Side-chain choices for an antibody against UPF0310 protein AMK43_10190

How does a binder cover greasy side chains when charged and polar groups lie right beside them? That is the problem at this site on the bacterial UPF0310 protein AMK43_10190. A helix presents methionine and isoleucine among glutamates and a lysine, while nearby loops mix leucine and phenylalanine with histidine, serine and asparagine.

Target sequence: MKYWMGTVSKEHVMIGVEGNFCQLCHGKSTPLKRMKKGDILIYYSPKISLNSDVKFQEITAIGKIKDENVYQFQMTENFIPYRRDVDYLKLNGKCTINELRNHPEWIKYAKQLRYGHFEISEDFFRFIYDLMK

Starting antibody Fv: VH: EVQLVQSGAEVKKPGESLKISCKGSGYNFKFLSTGWVRQMPGKGLEWMGIILVLLDLARYSPSFQGQVTISADKSITTAYLQWSSLKASDTAMYYCARNVPEIGLDYWGQGTLVTVSS VL: DIVMTQTPLSSPVTLGQPASISCRSSQSVEDDDGLNFLSWLQQRPGQPPRLLIYDGSKRESGVPDRFSGSGAGTDFTLKISRVEAEDVGVYYCMQLFQEPFTFGGGTKVEIK

Modelled complex:
Amino acid sequence: MKYWMGTVSKEHVMIGVEGNFCQLCHGKSTPLKRMKKGDILIYYSPKISLNSDVKFQEITAIGKIKDENVYQFQMTENFIPYRRDVDYLKLNGKCTINELRNHPEWIKYAKQLRYGHFEISEDFFRFIYDLMK
Amino acid sequence: EVQLVQSGAEVKKPGESLKISCKGSGYNFKFLSTGWVRQMPGKGLEWMGIILVLLDLARYSPSFQGQVTISADKSITTAYLQWSSLKASDTAMYYCARNVPEIGLDYWGQGTLVTVSS
Amino acid sequence: DIVMTQTPLSSPVTLGQPASISCRSSQSVEDDDGLNFLSWLQQRPGQPPRLLIYDGSKRESGVPDRFSGSGAGTDFTLKISRVEAEDVGVYYCMQLFQEPFTFGGGTKVEIK
Repeated sequence: MKYWMGTVSKEHVMIGVEGNFCQLCHGKSTPLKRMKKGDILIYYSPKISLNSDVKFQEITAIGKIKDENVYQFQMTENFIPYRRDVDYLKLNGKCTINELRNHPEWIKYAKQLRYGHFEISEDFFRFIYDLMK
Repeated sequence: EVQLVQSGAEVKKPGESLKISCKGSGYNFKFLSTGWVRQMPGKGLEWMGIILVLLDLARYSPSFQGQVTISADKSITTAYLQWSSLKASDTAMYYCARNVPEIGLDYWGQGTLVTVSS
Repeated sequence: DIVMTQTPLSSPVTLGQPASISCRSSQSVEDDDGLNFLSWLQQRPGQPPRLLIYDGSKRESGVPDRFSGSGAGTDFTLKISRVEAEDVGVYYCMQLFQEPFTFGGGTKVEIK
């Protein structure tokens, strides 16, 4: 079991939560294919929406990769992103950048946010989950 | 097919309120944002703002902040642009457009001409 | 705010001849993945705007291949290889990199 962080706007995360899927890195297949059924995906949302300069800077969802199926979905005529289905957890708490900065590994992961999808440690996942459960 | 159909032309007096509409169809309205663009007579295009429908969150250009209200009703797939007190300077064509963040404003409504005169 | 500067303001062309329109942004509209948040719109007389080009260079569905876009970062060009009568109108560039979204001042293409 591996633990992953995706960097996605709050708007796009909530669309995925509503539809029980994930899209990563502008709809690319490669980040989806490297995850396995049962892996954990955590979303960090730096902004409210992709085109916004309004910072959000919070963890916005946690889910488990439901199966091995990576598929294309036609959102518009010209935008046909890859998706993978996710079982999202119900969350009652909050984890903002203020809490994230309290974890010693955050400095390392903050540098990786620009890549859009990267592996994180179980300890970092547990820190986040304990705040959001 | 994707369509955005706007409410009809309006002739108003200064100080009156107005709410114009933009009905989207042929796509999942709540999963894409809807923007509003003003075009004053003989002038270029001005982005007024956008409604992030799923989040029920309107965002405005600074030039229009506090001047208008943007909203949506996802149950009838309709976005709205609203004035509480019109001015003569609000005379313009108003367009709605579907926003796809990776693409842009890919489908536009036919426009709503608003004329405000004494 | 990102300022979009279009040149020329007017482009009278002979039918069948090329037209070229420049758009420059006051700062880069290219993200870390190489996506250019730059669109070109066409507005024919009496009609709403229509998306022609997105991501700086990709044609929207149904747009004739005589329209092409190029550039990256801060400097973008729209070309019409052979202007037809139906291409008369005003062309706008628009950035969607950051709010507020902004348009160029427009370029009027007309037949001379």

All structures here are computed, so every effect on binding is a prediction rather than a measurement. Antibody residues are marked heavy or light and numbered sequentially along each chain. Each mutant is made from, and compared with, the baseline, meaning the best design so far.

1. True or false: heavy Phe31→Tyr with heavy Glu102→Tyr strengthens binding? Prediction: true, binding improves greatly. In CDR-H3, Tyr102 keeps the glutamate's contacts with target Leu50 and Phe79 and adds packing and a hydrogen bond to target His26. A ring plausibly suits these nonpolar neighbours better than a carboxylate. In CDR-H1, Tyr31 adds a hydrogen bond to target Glu18, so neither mutation can take sole credit. Both enter the baseline.

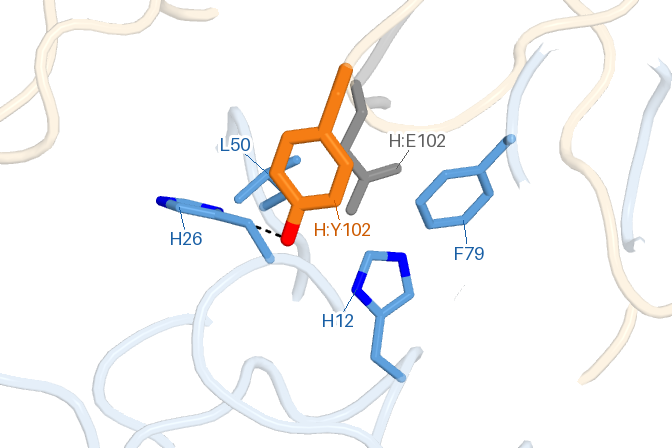
Heavy Glu102→Tyr, with the old side chain gray, the new one orange, and target His12, His26, Leu50 and Phe79 blue. Here and below, any dashes link polar atoms that lie close in one sampled model; the text counts only contacts that most of the models share.

2. How does the mutant with heavy Lys30→Arg and heavy Tyr31→Leu compare with the baseline in affinity? Prediction: it falls short. Heavy Arg30 preserves the salt bridge to target Glu18, but heavy Leu31 touches only target Ile15, giving up the tyrosine's packing and hydrogen bond with Glu18. Spanning both helix residues may take an aromatic ring. The baseline stands.

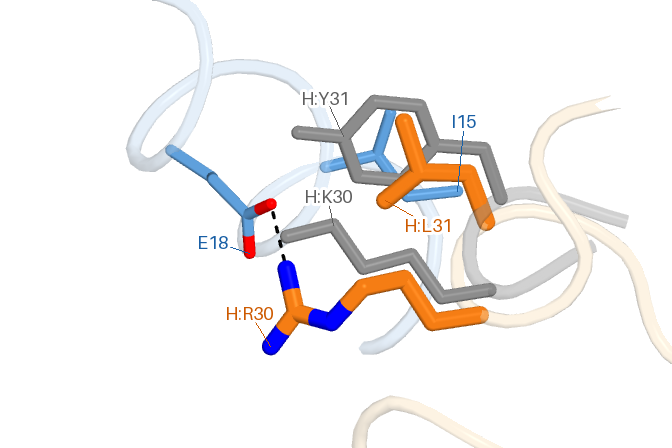
Heavy Tyr31→Leu and Lys30→Arg beside target Ile15 and Glu18.

3. Does binding rise after heavy Leu52→His and light Glu99→His? Prediction: no, it falls. In CDR-H2, His52 adds hydrogen bonds to target Glu11 and Ser49, which leucine simply rests against. In CDR-L3, His99 keeps the backbone hydrogen bond to target Asn51 but loses its packing there. The new bonds may not repay that loss and the cost of burying a polar ring. Neither mutation is kept.

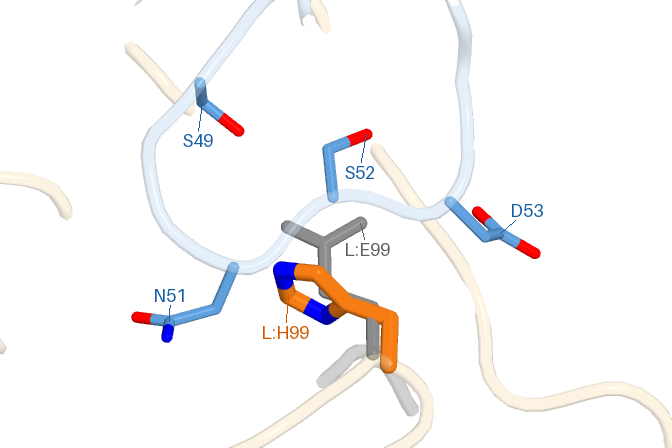
Light Glu99→His with target Ser49, Asn51, Ser52 and Asp53.

4. Do heavy Tyr31→Phe and heavy Leu54→Ile make a better or a worse binder? Prediction: a better binder. Heavy Phe31 trades the hydrogen bond to target Glu18 for contact with target Phe21. In CDR-H2, Ile54 retains target Met14 and Ile15 and also reaches Glu11 and Glu18. A closer nonpolar fit along the helix is a likely explanation, and the pair joins the baseline.

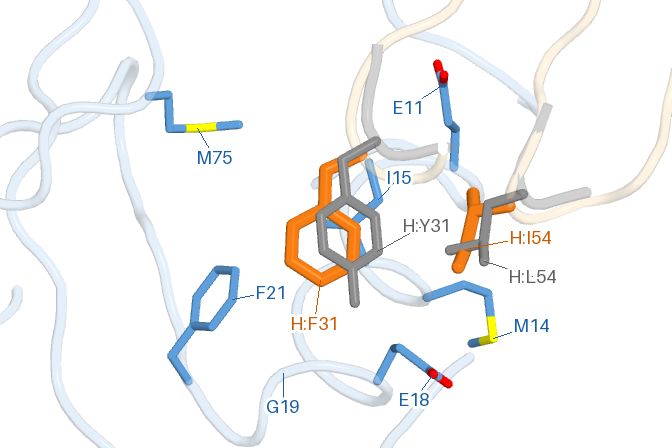
Heavy Tyr31→Phe and Leu54→Ile with target Glu11, Met14, Ile15, Glu18 and Phe21.

5. True or false: heavy Val53→Ile with heavy Pro101→Met strengthens binding? Prediction: false; binding gets weaker. Heavy position 53 makes no lasting target contact with either side chain. In CDR-H3, Met101 adds target Leu50 to the proline's partners, His12 and Phe79, but heavy Phe31 loses target Phe21 and heavy Arg98 loses target Thr76. Proline's rigidity may matter more than extra reach. The baseline is unchanged.

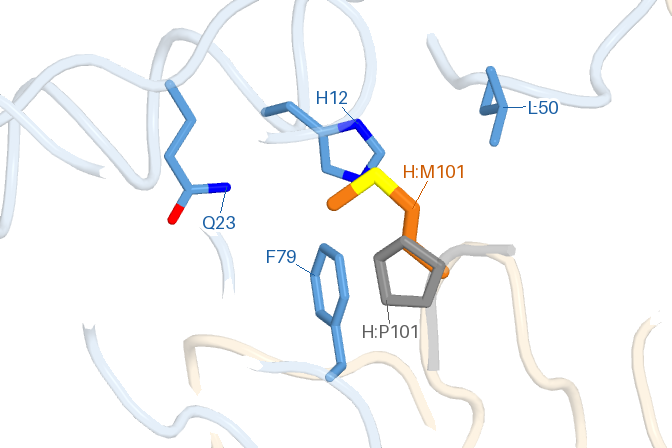
Heavy Pro101→Met among target His12, Gln23, Leu50 and Phe79.

6. How does affinity with heavy Ile54→Phe and heavy Leu55→Glu compare with the baseline? Prediction: it falls far short. Heavy Phe54 loses contact with target Glu11. Heavy Glu55 replaces packing against target Lys10 with a salt bridge, yet also puts negative charge against target Glu11 and Met14. Repulsion, partial charge burial and a bulky ring could each contribute. Both mutations are dropped.

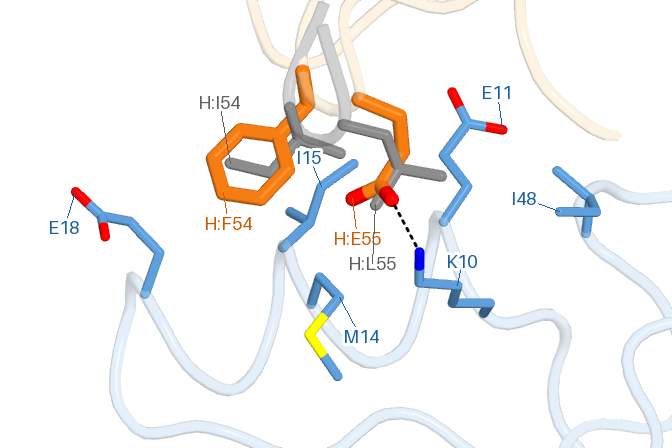
Heavy Ile54→Phe and Leu55→Glu with target Lys10, Glu11, Met14, Ile15 and Glu18.

7. Does binding rise after heavy Pro101→Met and light Phe97→Leu? Prediction: no, it falls. Light position 97, in CDR-L3, only grazes target Asn51 before and after. Heavy Met101 again gains target Leu50, while the same contacts with target Phe21 and Thr76 disappear. Two similar setbacks with different partners point toward the methionine, although it is never tested alone. The baseline holds.

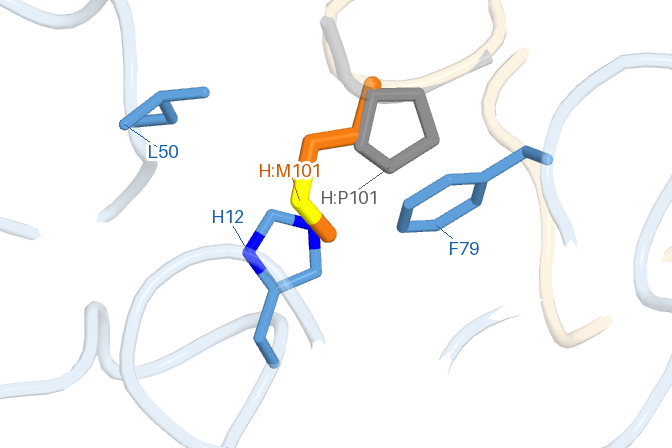
Heavy Pro101→Met beside target His12, Leu50 and Phe79.

8. Do heavy Lys30→Asn and heavy Leu55→Val give a better or a worse binder? Prediction: a worse binder. Neutral heavy Asn30 loses the lysine's salt bridge and packing with target Glu18. Heavy Val55 still touches target Met14 but no longer reaches Lys10 or Glu11. Both replacements appear too short for their places on the helix, and neither is kept.

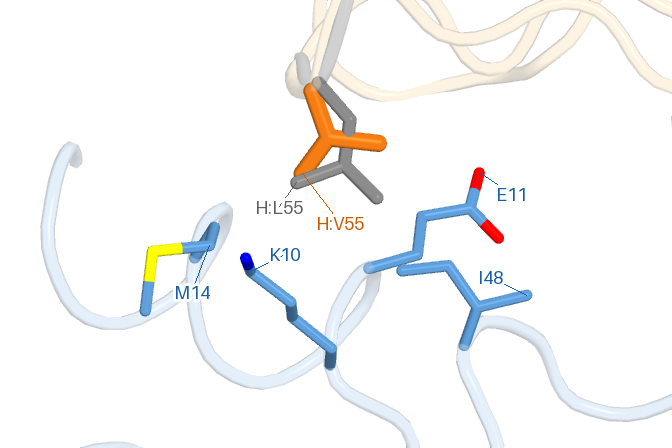
Heavy Leu55→Val with target Lys10, Glu11, Met14 and Ile48.

9. True or false: heavy Ile54→Val with heavy Pro101→Tyr strengthens binding? Prediction: false; binding gets much weaker. The smaller heavy Val54 loses target Glu18. Heavy Tyr101 gains target Met75, but its neighbour Tyr102 loses both its hydrogen bond and its packing with target His26. This suggests that replacing proline disturbs how CDR-H3 sits. The baseline stays.

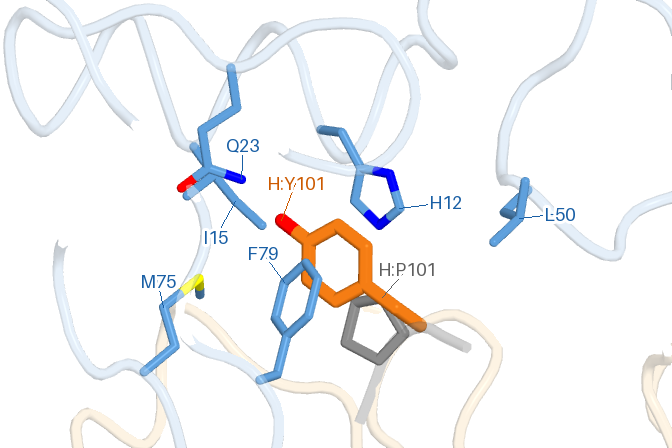
Heavy Pro101→Tyr with target His12, Leu50, Met75 and Phe79.

10. How does the mutant with light Glu60→Leu and light Leu96→Ser compare in affinity? Prediction: it outperforms the baseline. In CDR-L2, Leu60 lies against target Asn78 where glutamate made a hydrogen bond, and light Ser61 now bonds to that asparagine. In CDR-L3, Ser96 keeps the backbone hydrogen bond to target Asn51. Shedding a charge near target Glu77 may help, but the two effects cannot be separated. Both mutations carry forward.

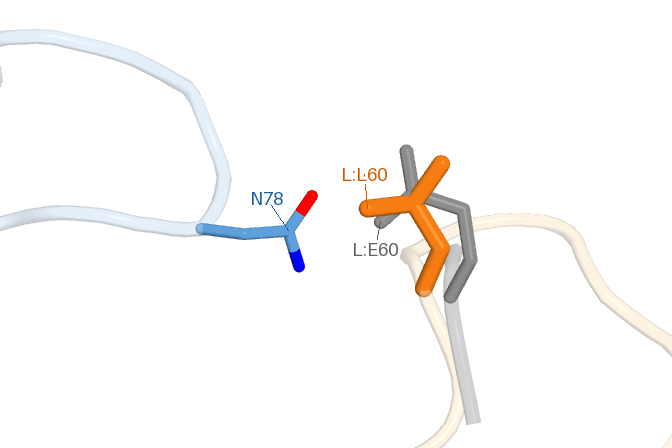
Light Glu60→Leu beside target Asn78.

11. Does binding rise after heavy Phe31→Tyr and heavy Asn99→His? Prediction: no, it falls. Heavy Tyr31 regains the hydrogen bond to target Glu18 and loses target Phe21. Heavy position 99, in CDR-H3, hardly meets target Asn51 in either form. As in mutant 4, the design with phenylalanine leads, though histidine could also affect its own loop. Neither mutation is retained.

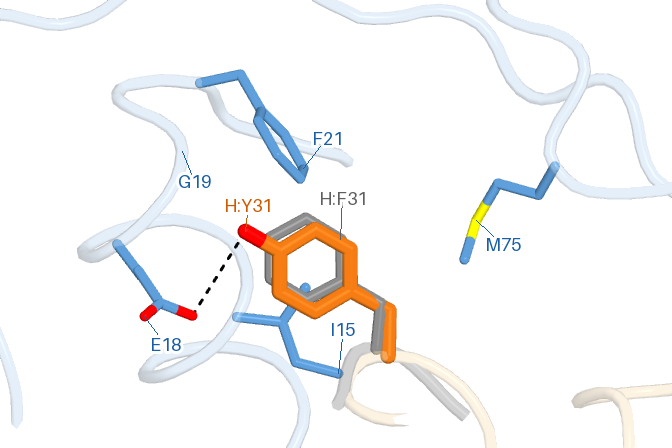
Heavy Phe31→Tyr with target Ile15, Glu18, Gly19, Phe21 and Met75.

12. Do heavy Leu32→Lys and heavy Arg59→Lys make the binder better or worse? Prediction: worse. In CDR-H2, Lys59 forms hydrogen bonds to target Ser49 and Ser52, where arginine had only marginal contacts. In CDR-H1, Lys32 skims target Met75 and Thr76 as leucine did. Meanwhile heavy Val100 and Pro101 both lose target Phe79, which may outweigh the polar gains. The baseline remains.

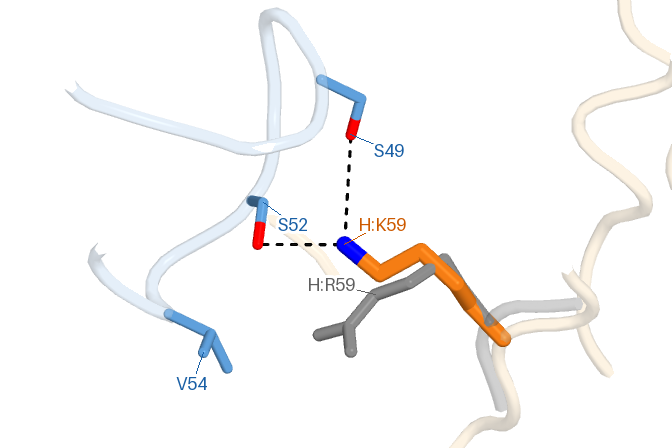
Heavy Arg59→Lys near target Ser49, Ser52 and Val54.

13. True or false: light Leu60→Ala with light Gln98→Lys strengthens binding? Prediction: false; binding is essentially unchanged. Light Ala60 scarcely reaches target Asn78, and light Ser61 loses its bond there, while heavy Tyr107 gains one to target Glu77. In CDR-L3, Lys98 stays at the fringe, near target Asn51 and Asp53. The leucine's packing seems dispensable, unless other changes compensate. The baseline is kept.

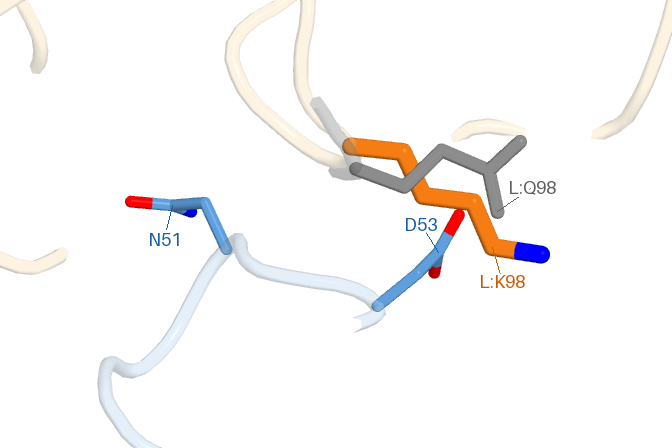
Light Gln98→Lys near target Asn51 and Asp53.

14. How does affinity with heavy Leu32→Trp and light Arg59→Gln compare with the baseline? Prediction: it falls short. Heavy Trp32 settles against target Met75 and Thr76, which leucine only brushes, but heavy Val100, Pro101 and Ile103 all lose target Phe79. Light position 59, in CDR-L2, remains peripheral to target Asn78. The large ring may displace CDR-H3, and the pair is discarded.

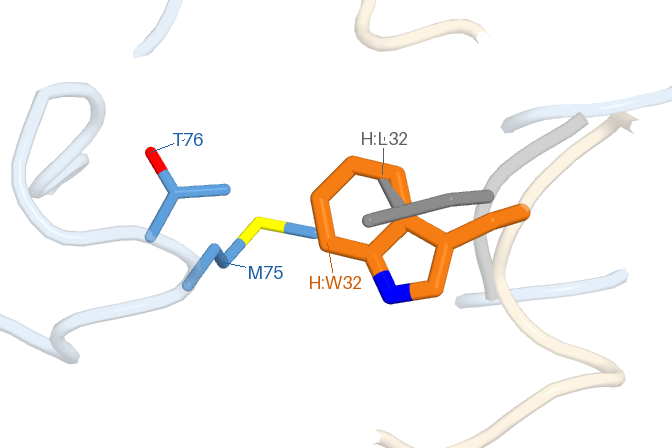
Heavy Leu32→Trp beside target Met75 and Thr76.

15. Does binding rise after heavy Arg98→Tyr and light Arg59→Ser? Prediction: no, it stays flat. In CDR-H3, Tyr98 turns a glancing contact with target Thr76 into packing. Light Ser59 loses the arginine's faint touch on target Asn78, and light Ser61 gains a hydrogen bond to target Glu77. These changes seem either minor or offsetting, and neither mutation is adopted.

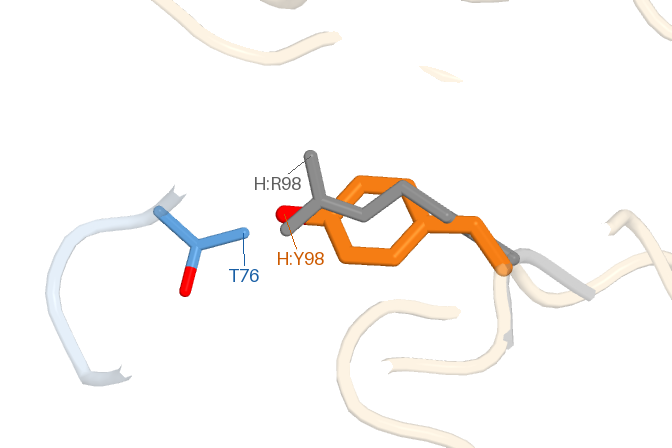
Heavy Arg98→Tyr beside target Thr76.

The best design overall is mutant 10, which is predicted to bind far better than the start and has a confidently modelled interface. It carries heavy Leu54→Ile, heavy Glu102→Tyr, light Glu60→Leu and light Leu96→Ser, with heavy position 31 back at phenylalanine.

Final sequence: VH: EVQLVQSGAEVKKPGESLKISCKGSGYNFKFLSTGWVRQMPGKGLEWMGIILVILDLARYSPSFQGQVTISADKSITTAYLQWSSLKASDTAMYYCARNVPYIGLDYWGQGTLVTVSS VL: DIVMTQTPLSSPVTLGQPASISCRSSQSVEDDDGLNFLSWLQQRPGQPPRLLIYDGSKRLSGVPDRFSGSGAGTDFTLKISRVEAEDVGVYYCMQSFQEPFTFGGGTKVEIK

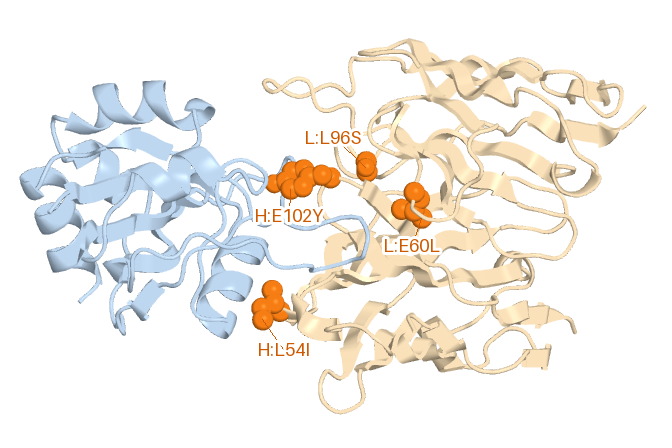
The whole final complex, with the target pale blue, the binder pale orange and side chains that differ from the start as orange spheres.

What does this target want from a binder? Since the mutations come in pairs, preferences at single positions are inferences. Along the target helix, the predictions favor a long positive side chain at heavy 30 for target Glu18, an aromatic ring at heavy 31, preferably phenylalanine, and well-fitted aliphatic residues at heavy Leu52, Ile54 and Leu55. Over the target loops, they favor heavy Val100, Pro101, Tyr102 and Ile103 gathered around target Phe79, with the tyrosine also covering target His26 and Leu50. The light chain supplies hydrogen bonds to target His26, Asn51 and Asn78, and an uncharged residue appears to suit light 60.

The predictions disfavor mutants that replace heavy Pro101, put charge or bulk at heavy 32, resize heavy Ile54, or shorten or charge heavy Leu55. Above all, they caution against gaining a hydrogen bond or salt bridge at the expense of existing packing.